Scientist: Which surface does this minibinder cover? The target is an OmpR/PhoB-type domain-containing protein from a candidate division Zixibacteria bacterium.

Target: MNKSRNNHGIDTRFNPAIIELDGGYEKERYLVKIDGFPVRLTGKSFKYLAKLAFSRLINREGWVYKDDIEAGFNQARYLYRLKQELKASGVPCSIFENNRLGYYRLSMEPSKIRVNLDNFKNHYDFELREIADKLALRMVS

Starting binder: GEAEEAVRGFLRRLRRLLAELREARARQAVALRRMARHRREGAPAEVLEEDRRELHDLDGMVTGIELAIYEAIQDYREEMARIARGQ

Here is the predicted structure of the unmutated complex.
């Protein structure tokens, strides 16, 4: 797997061309493809990334408040874990923005985000199935 | 040298973040007491909504500071590992 320079010869920042939230499930991990390279996230990390991606797709600004990402305790720990899981797969943390007021978003353009709606609609977590439904409605409108 | 500078930089960053966290939590305590007082006094809905807004913002700030502390610790661990590999 090529982990240097994802898609640009002179890019001084991590700037993936496409992030696909696939959601295929294997061995307690969910698949994300970043510039075609597979990244496998734990269920919580995949869910948080999916919520950030959803907001980036439907909301011009894409900010998500921490309580809307994780309803329970330890929100900072779980956001940190998502960042570490991506970093371990070669994805730098710079794809996340934090406004220091509890809001988070993906820094990338919405046009660079893809979602496999079939896998989301079959996801065990109701919130991910809801994301699929809302995205499908957006696509017909 | 380089290791010493990394330790000093980390401690400065950590002290600043812990001070910010302490201040944000102190403001939370004040805001909670103020909202409790407003509720006891029958304050109008607009005042209570402002109280809720303030607590919402402070709660978000606390989480952001906590995340920054995790990141500072990880940045330090990585820097020390890099220095050790160069020695």
């Amino acid at each position: 797997m090529n982990k240097s320079r994802n898609n640009h010869g002179i890019d001084t920042r991590f700037n993936p061309a496409i992030i696909e939230l696939d959601g295929g499930y294997e061995k307690e991990r969910y698949l994300v493809k970043i510039d075609g390279f597979p990244v496998r996230l734990t269920g919580k990390s995949f869910k948080y990334l999916a919520k950030l991606a959803f907001s980036r797709l439907i909301n011009r600004e894409g900010w998500v408040y921490k309580d809307d990402i994780e309803a329970g305790f330890n929100q900072a720990r779980y956001l940190y874990r998502l960042k570490q899981e991506l970093k371990a797969s070669g994805v730098p943390c710079s794809i996340f923005e934090n406004n220091r007021l509890g809001y988070y978003r993906l820094s990338m353009e919405p046009s660079k985000i893809r979602v496999n709606l079939d896998n989301f609609k079959n996801h065990y977590d109701f919130e991910l199935r809801e994301i699929a439904d809302k995205l499908a409605l957006r696509m017909v409108s | 040298g380089e290791a010493e500078e990394a330790v000093r930089g980390f401690l400065r960053r950590l002290r600043r973040l812990l001070a910010e966290l302490r201040e944000a939590r102190a403001r939370q305590a004040v805001a909670l007491r103020r909202m409790a007082r407003h509720r006891r006094e029958g304050a109008p809905a607009e005042v209570l909504e402002e109280d809720r807004r303030e607590l919402h913002d402070l709660d978000g700030m606390v989480t952001g500071i906590e995340l920054a502390i995790y990141e500072a610790i990880q940045d330090y661990r990585e820097e020390m590992a890099r220095i050790a590999r160069g020695q």

Colleague: The binder's second helix lies across a target helix bearing A76, Y80 and K83, and against loops around Y65 and G102. All structures and binding effects here are computed and would need experiments to confirm them.

Scientist: What does I73T do?

Colleague: That variant is predicted to bind much worse. Binder I73, in the second helix, has no lasting target contact, yet with threonine no reliable complex emerges. Contacts don't explain this; perhaps isoleucine supports the binder's own fold.

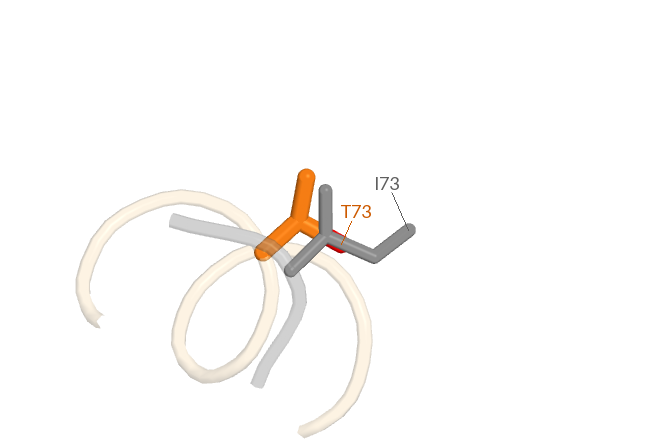
The I73T site, with no target residue near enough to draw; close-ups show old side chains in gray, new ones in orange and target residues in blue. Only one of the repeated predictions is pictured each time, with dashes for its possible hydrogen bonds; a bond that most other predictions lack is treated as absent in the text.

Scientist: And G60F, T63L, Y70G and Q74E together?

Colleague: Predicted binding is far worse, with no dependable placement. In the parent sequence, G60 hydrogen-bonds through its backbone to target Y65 and G102, T63 rests against target K66 and A76, and Y70 and Q74 meet target Y80. Phenylalanine may crowd the loops while glycine removes a broad contact, but the mutations can't be separated.

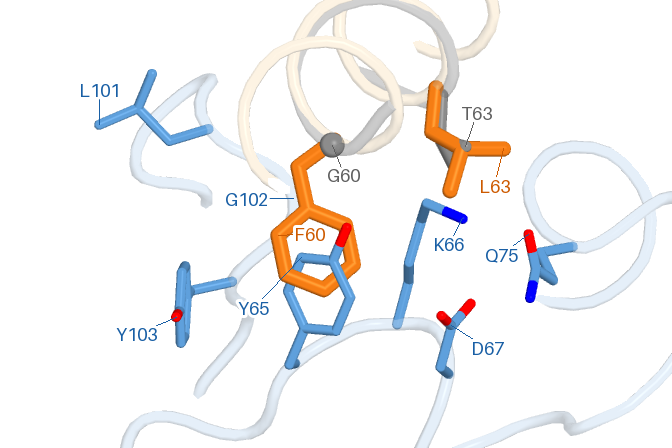
G60F and T63L overlaid on the parent pose, near target Y65, K66 and G102.

Scientist: What about D59S, T63A, G64S and E71D?

Colleague: This is expected to be a much weaker binder, and its position is uncertain. The mutations alter salt bridges from D59 to target K66 and from E71 to target K83, trim T63, and enlarge G64, which grazes target N98 and Y104. Any could contribute.

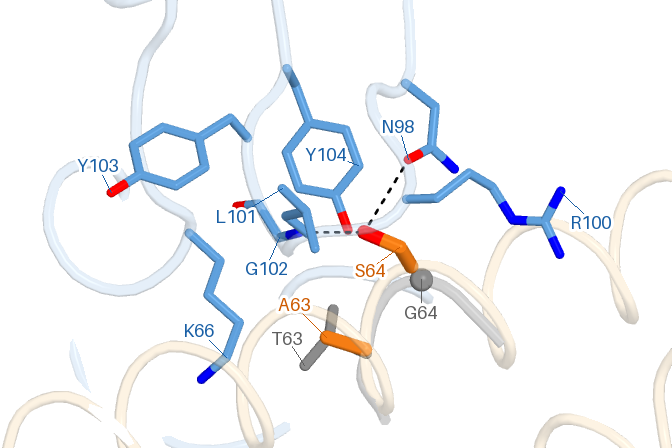
G64S and T63A beside target K66, N98 and Y104.

Scientist: And D59S alone?

Colleague: It is predicted to bind better and becomes the parent sequence. The aspartate pairs with target K66 but also sits near the negative D67 of the target. Serine hydrogen-bonds to K66 instead, probably keeping a useful contact without the repulsion.

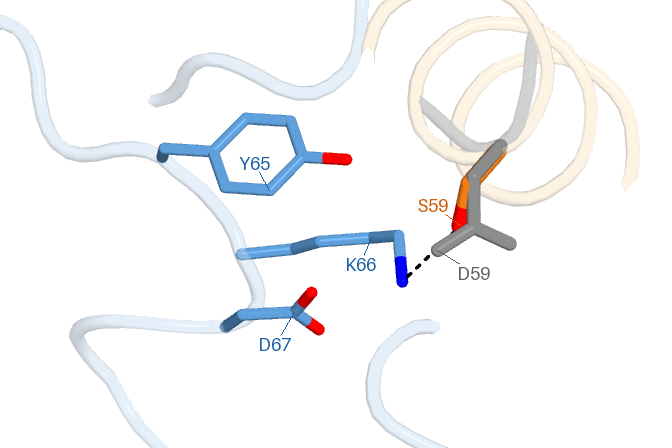
D59S with target Y65, K66 and D67.

Scientist: What happens if E71D is added?

Colleague: The result is expected to be a stronger binder, so it is kept too. The salt bridge to target K83 survives, while binder H56 loses contact with target Y103. A shorter acid may sacrifice less flexibility on pairing. The earlier combined loss now points toward T63A, G64S or an interplay among the mutations.

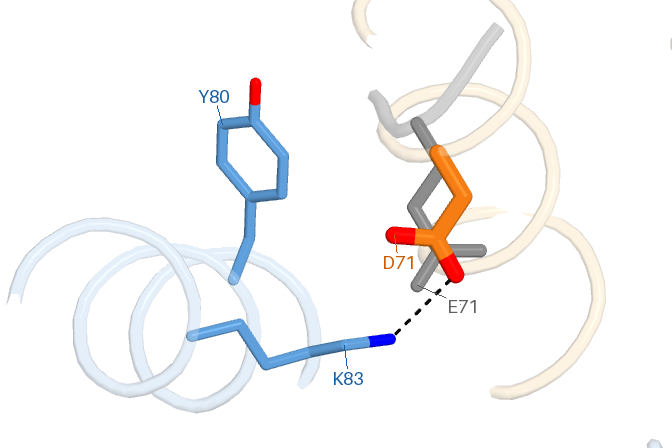
E71D with target Y80 and K83.

Scientist: How does E20W fare?

Colleague: Far worse, in predicted binding. E20 reaches from the binder's first helix to form a salt bridge with target R100. Tryptophan removes the charge and adds bulk, either of which might explain why no clear binding arrangement remains.

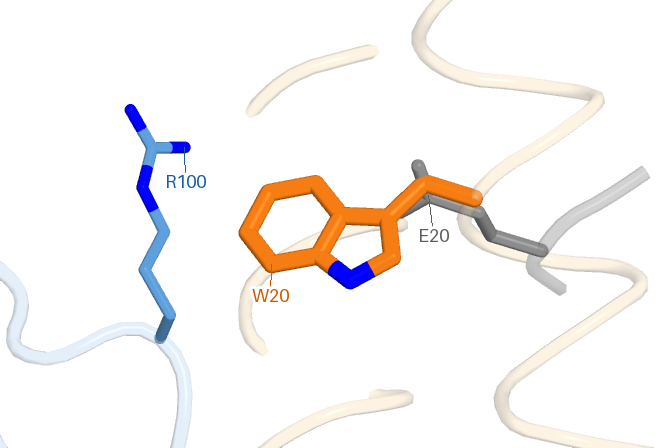
E20W near target R100.

Scientist: And H56E, M61E, L67A and Y70G?

Colleague: That variant is predicted to bind much worse, with no trustworthy pose. H56 normally lies against target Y65, M61 against L101, L67 against L79, Y80, N98 and Y104, and Y70 against A76, R77 and Y80. Together the mutations plausibly strip away too much nonpolar contact.

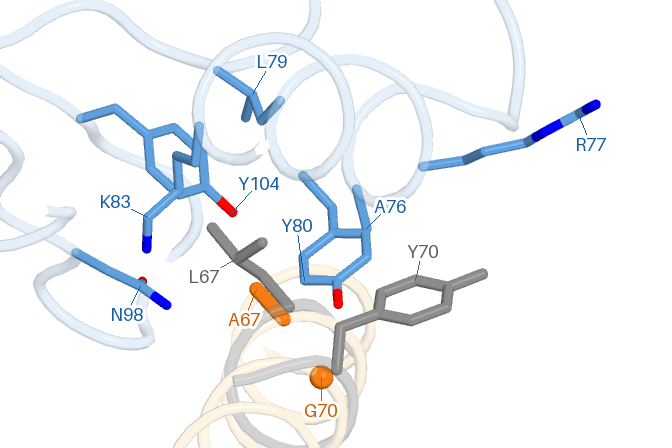
L67A and Y70G overlaid on the parent pose, near target A76, L79, Y80 and Y104.

Scientist: What does E20R give?

Colleague: A far weaker binder is expected, again without a settled position. Arginine replaces the acid facing target R100 with a like charge, so repulsion is plausible, though it is also a larger side chain.

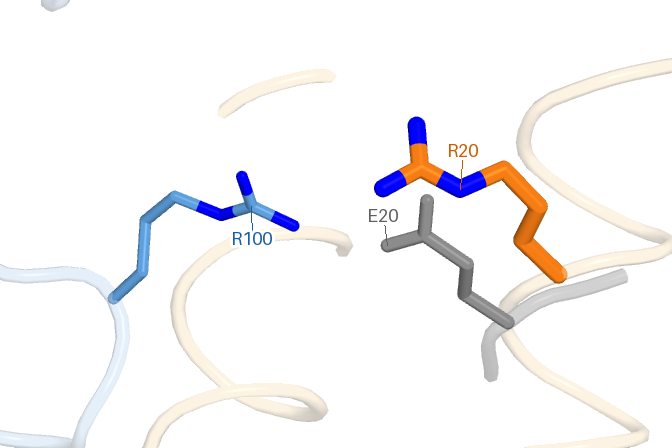
E20R near target R100.

Scientist: How about A6V, M61Q, G64A and R77F?

Colleague: This variant is predicted to bind better, and all four enter the parent sequence. A64 rests against target R100, replacing glycine's backbone hydrogen bonds to N98 and Y104. Q61 only brushes target R100 and L101, where methionine nestled against L101. Binder V6, in the first helix, and F77, in the second, make no persistent target contact, like their predecessors.

Elsewhere, H56 regains target Y103, L67 leaves target N98, and the E20 salt bridge disappears, so that bridge is dispensable here. Alanine may stiffen the helix, but no single mutation can take the credit.

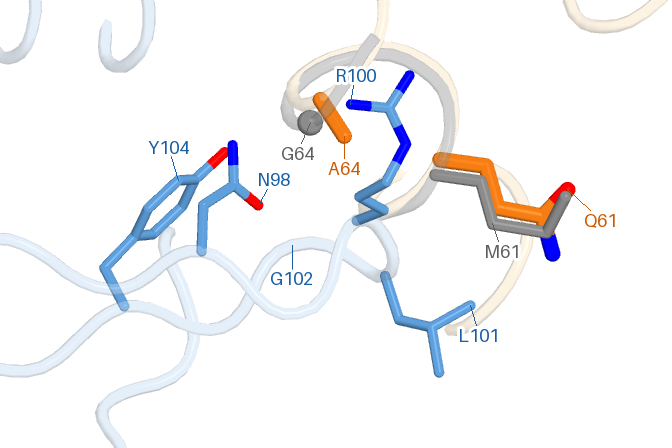
G64A and M61Q with target N98, R100, L101 and Y104.

Scientist: And A68Q, Y70W, D71E and Q74M?

Colleague: Predicted binding drops sharply. W70 keeps tyrosine's partners and E71 still pairs with target K83, while Q68 newly skims target R100 and Q61 settles against target L101. However, M74 loses glutamine's hydrogen bond to target Y80 and its contact with Q84. That loss, along with undoing E71D, may contribute.

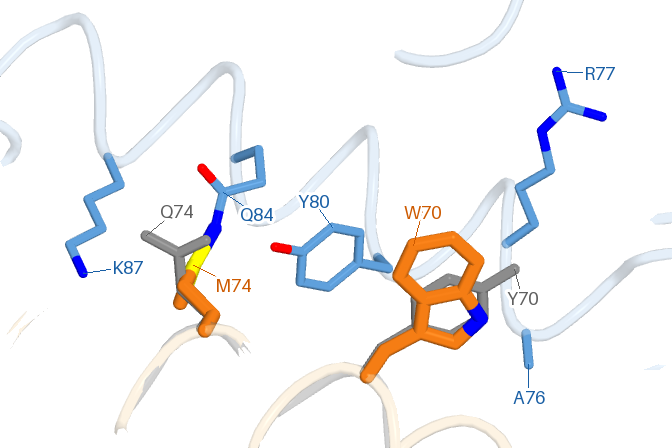
Y70W and Q74M with target R77, Y80 and Q84.

Scientist: What of G60D, E66A, Y70D and D71S?

Colleague: The variant is expected to be a much weaker binder, and no pose is convincing. Binder E66 only grazes target F73 and A76. Likelier causes are putting a charge at tightly fitted G60, removing the Y70 ring and losing the acid facing target K83.

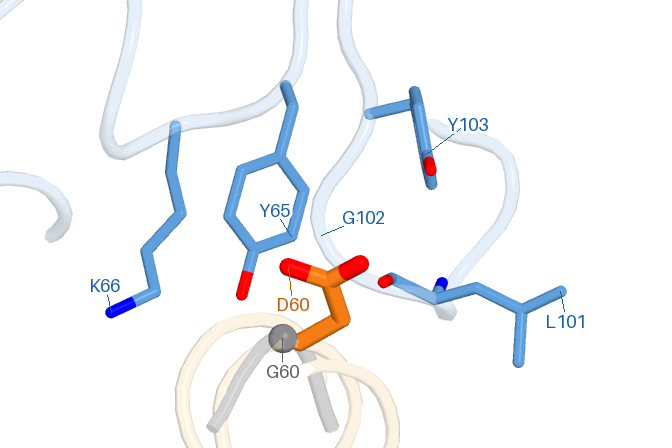
G60D overlaid on the parent pose, near target Y65, L101 and G102.

Scientist: What does E78D do?

Colleague: Predicted binding is essentially unchanged, and the parent sequence keeps E78. Either acid, late in the binder's second helix, forms a salt bridge with target K87, so length seems unimportant here.

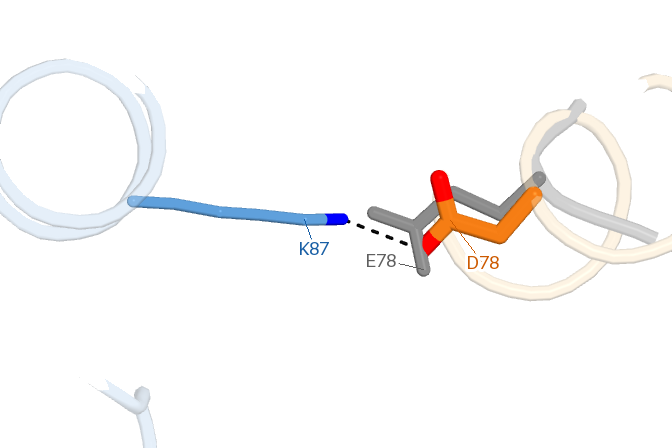
E78D with target K87.

Scientist: And S59E, A64Y, E66Q and L67P?

Colleague: They are predicted to make binding far worse, leaving the placement unresolved. E59 returns an acid near target D67, Y64 puts a large ring where alanine meets target R100, and Q66 neutralizes a marginal contact. Proline removes leucine's nonpolar contacts and probably distorts the helix, though its share is unknown.

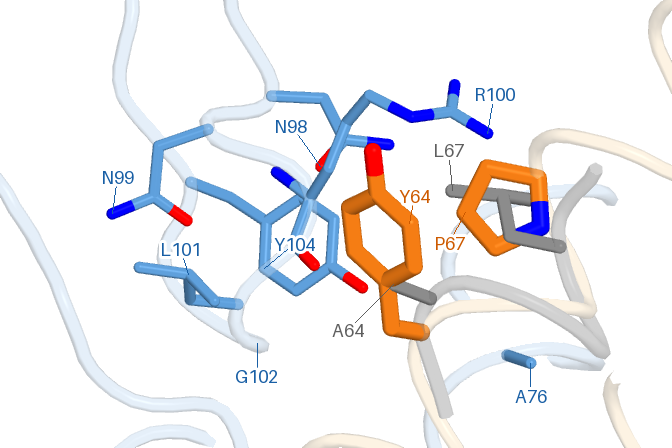
A64Y and L67P overlaid on the parent pose, near target N98, R100 and Y104.

Scientist: How do H56F, G60I, Q61I and A64G fare?

Colleague: A much weaker binder is expected, with no well-defined complex. All four face the target's loops. Isoleucine at 60 may obstruct the backbone approach to target Y65 and G102, and G64 gives up the methyl group that meets target R100. The effects of F56 and I61 can't be separated from these.

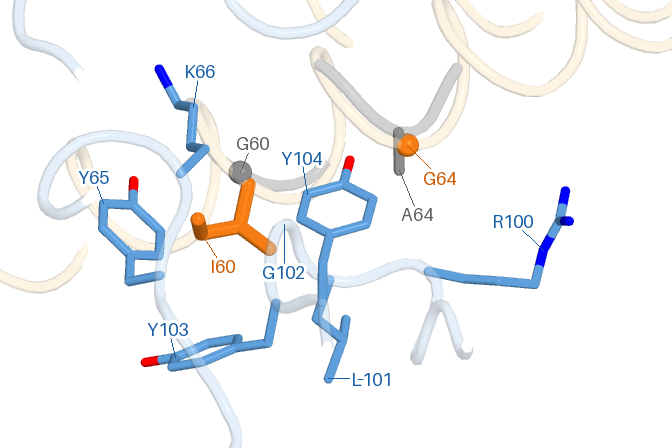
G60I and A64G overlaid on the parent pose, near target Y65, R100 and G102.

Scientist: And Q61N?

Colleague: It is predicted to bind much worse. Asparagine actually gains a hydrogen bond to the backbone of target R100, where glutamine makes only glancing contact, so the contacts don't explain the loss. Asparagine's poorer helix propensity might.

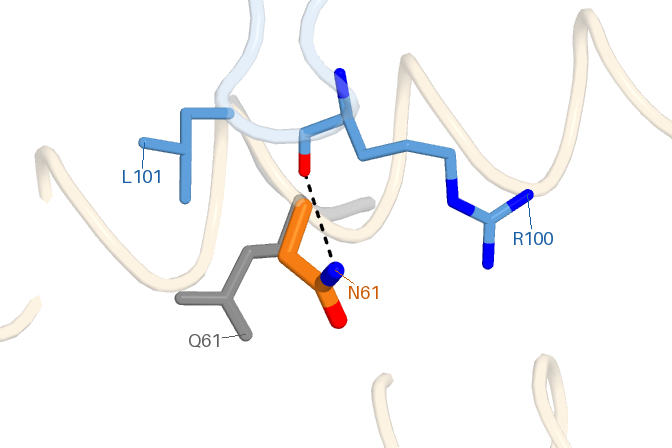
Q61N with target R100 and L101.

Scientist: What about Q61E, E66N, Y70H and D71N?

Colleague: Predicted binding is far worse, and the binder finds no secure position. N71 cannot form a salt bridge with target K83, and H70 offers a smaller, more polar ring to target A76, R77 and Y80. The other mutations change the charge at lighter contacts. The damage may be cumulative.

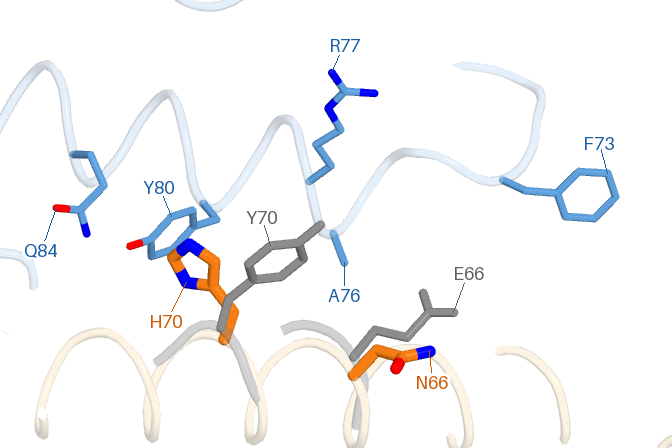
Y70H and E66N overlaid on the parent pose, near target F73, A76, R77 and Y80.

Scientist: And L67I?

Colleague: This is expected to be a much weaker binder. Isoleucine keeps target L79 and Y104 but trades Y80 for A76, and binder Q74 loses contact with target Q84. Branching nearer the backbone apparently fits this patch poorly, despite the similar size.

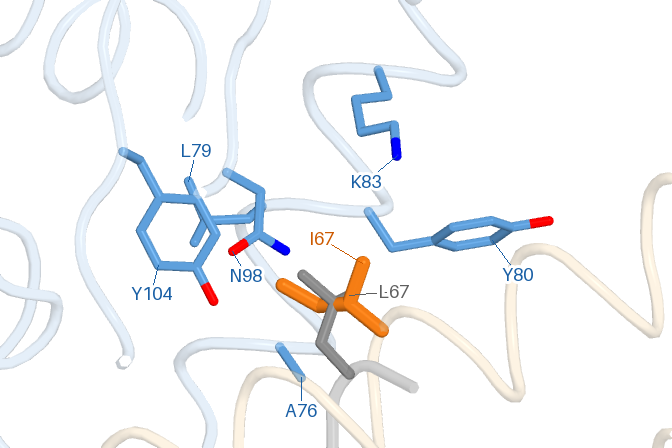
L67I with target A76, L79, Y80 and Y104.

Scientist: Which design comes out best overall?

Colleague: The one carrying A6V, D59S, M61Q, G64A, E71D and R77F. It is predicted to bind far better than the start, with a confidently modelled interface.

Final binder: GEAEEVVRGFLRRLRRLLAELREARARQAVALRRMARHRREGAPAEVLEEDRRELHDLSGQVTAIELAIYDAIQDYFEEMARIARGQ

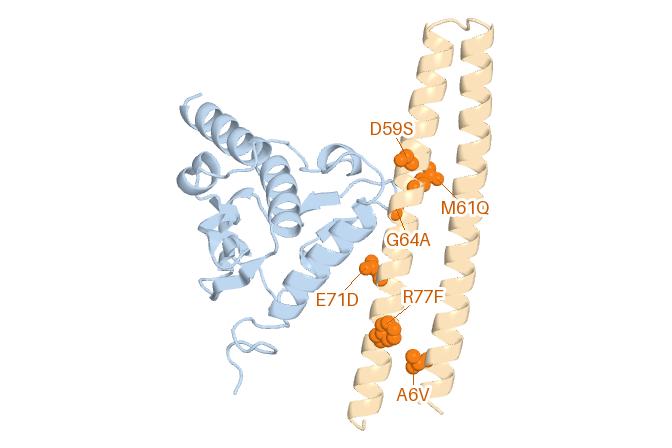
The whole final complex, with the target pale blue, the binder pale orange and side chains that differ from the start as orange spheres.

Scientist: So what does this target want from a binder?

Colleague: The predictions favor a helix with leucine at 67 against target L79, Y80 and Y104, serine at 59 beside target K66, aspartate at 71 for target K83, and either acid at 78 for target K87. They also favor keeping H56, T63, Y70 and Q74, with glycine at 60 and alanine at 64 against the loops, although that evidence comes from combined mutations.

They argue against isoleucine at 67, asparagine at 61, tryptophan or arginine at 20, and probably an acid at 59 or bulk at 60 and 64. Binder I73 is also best retained, even though it has no lasting contact with the target.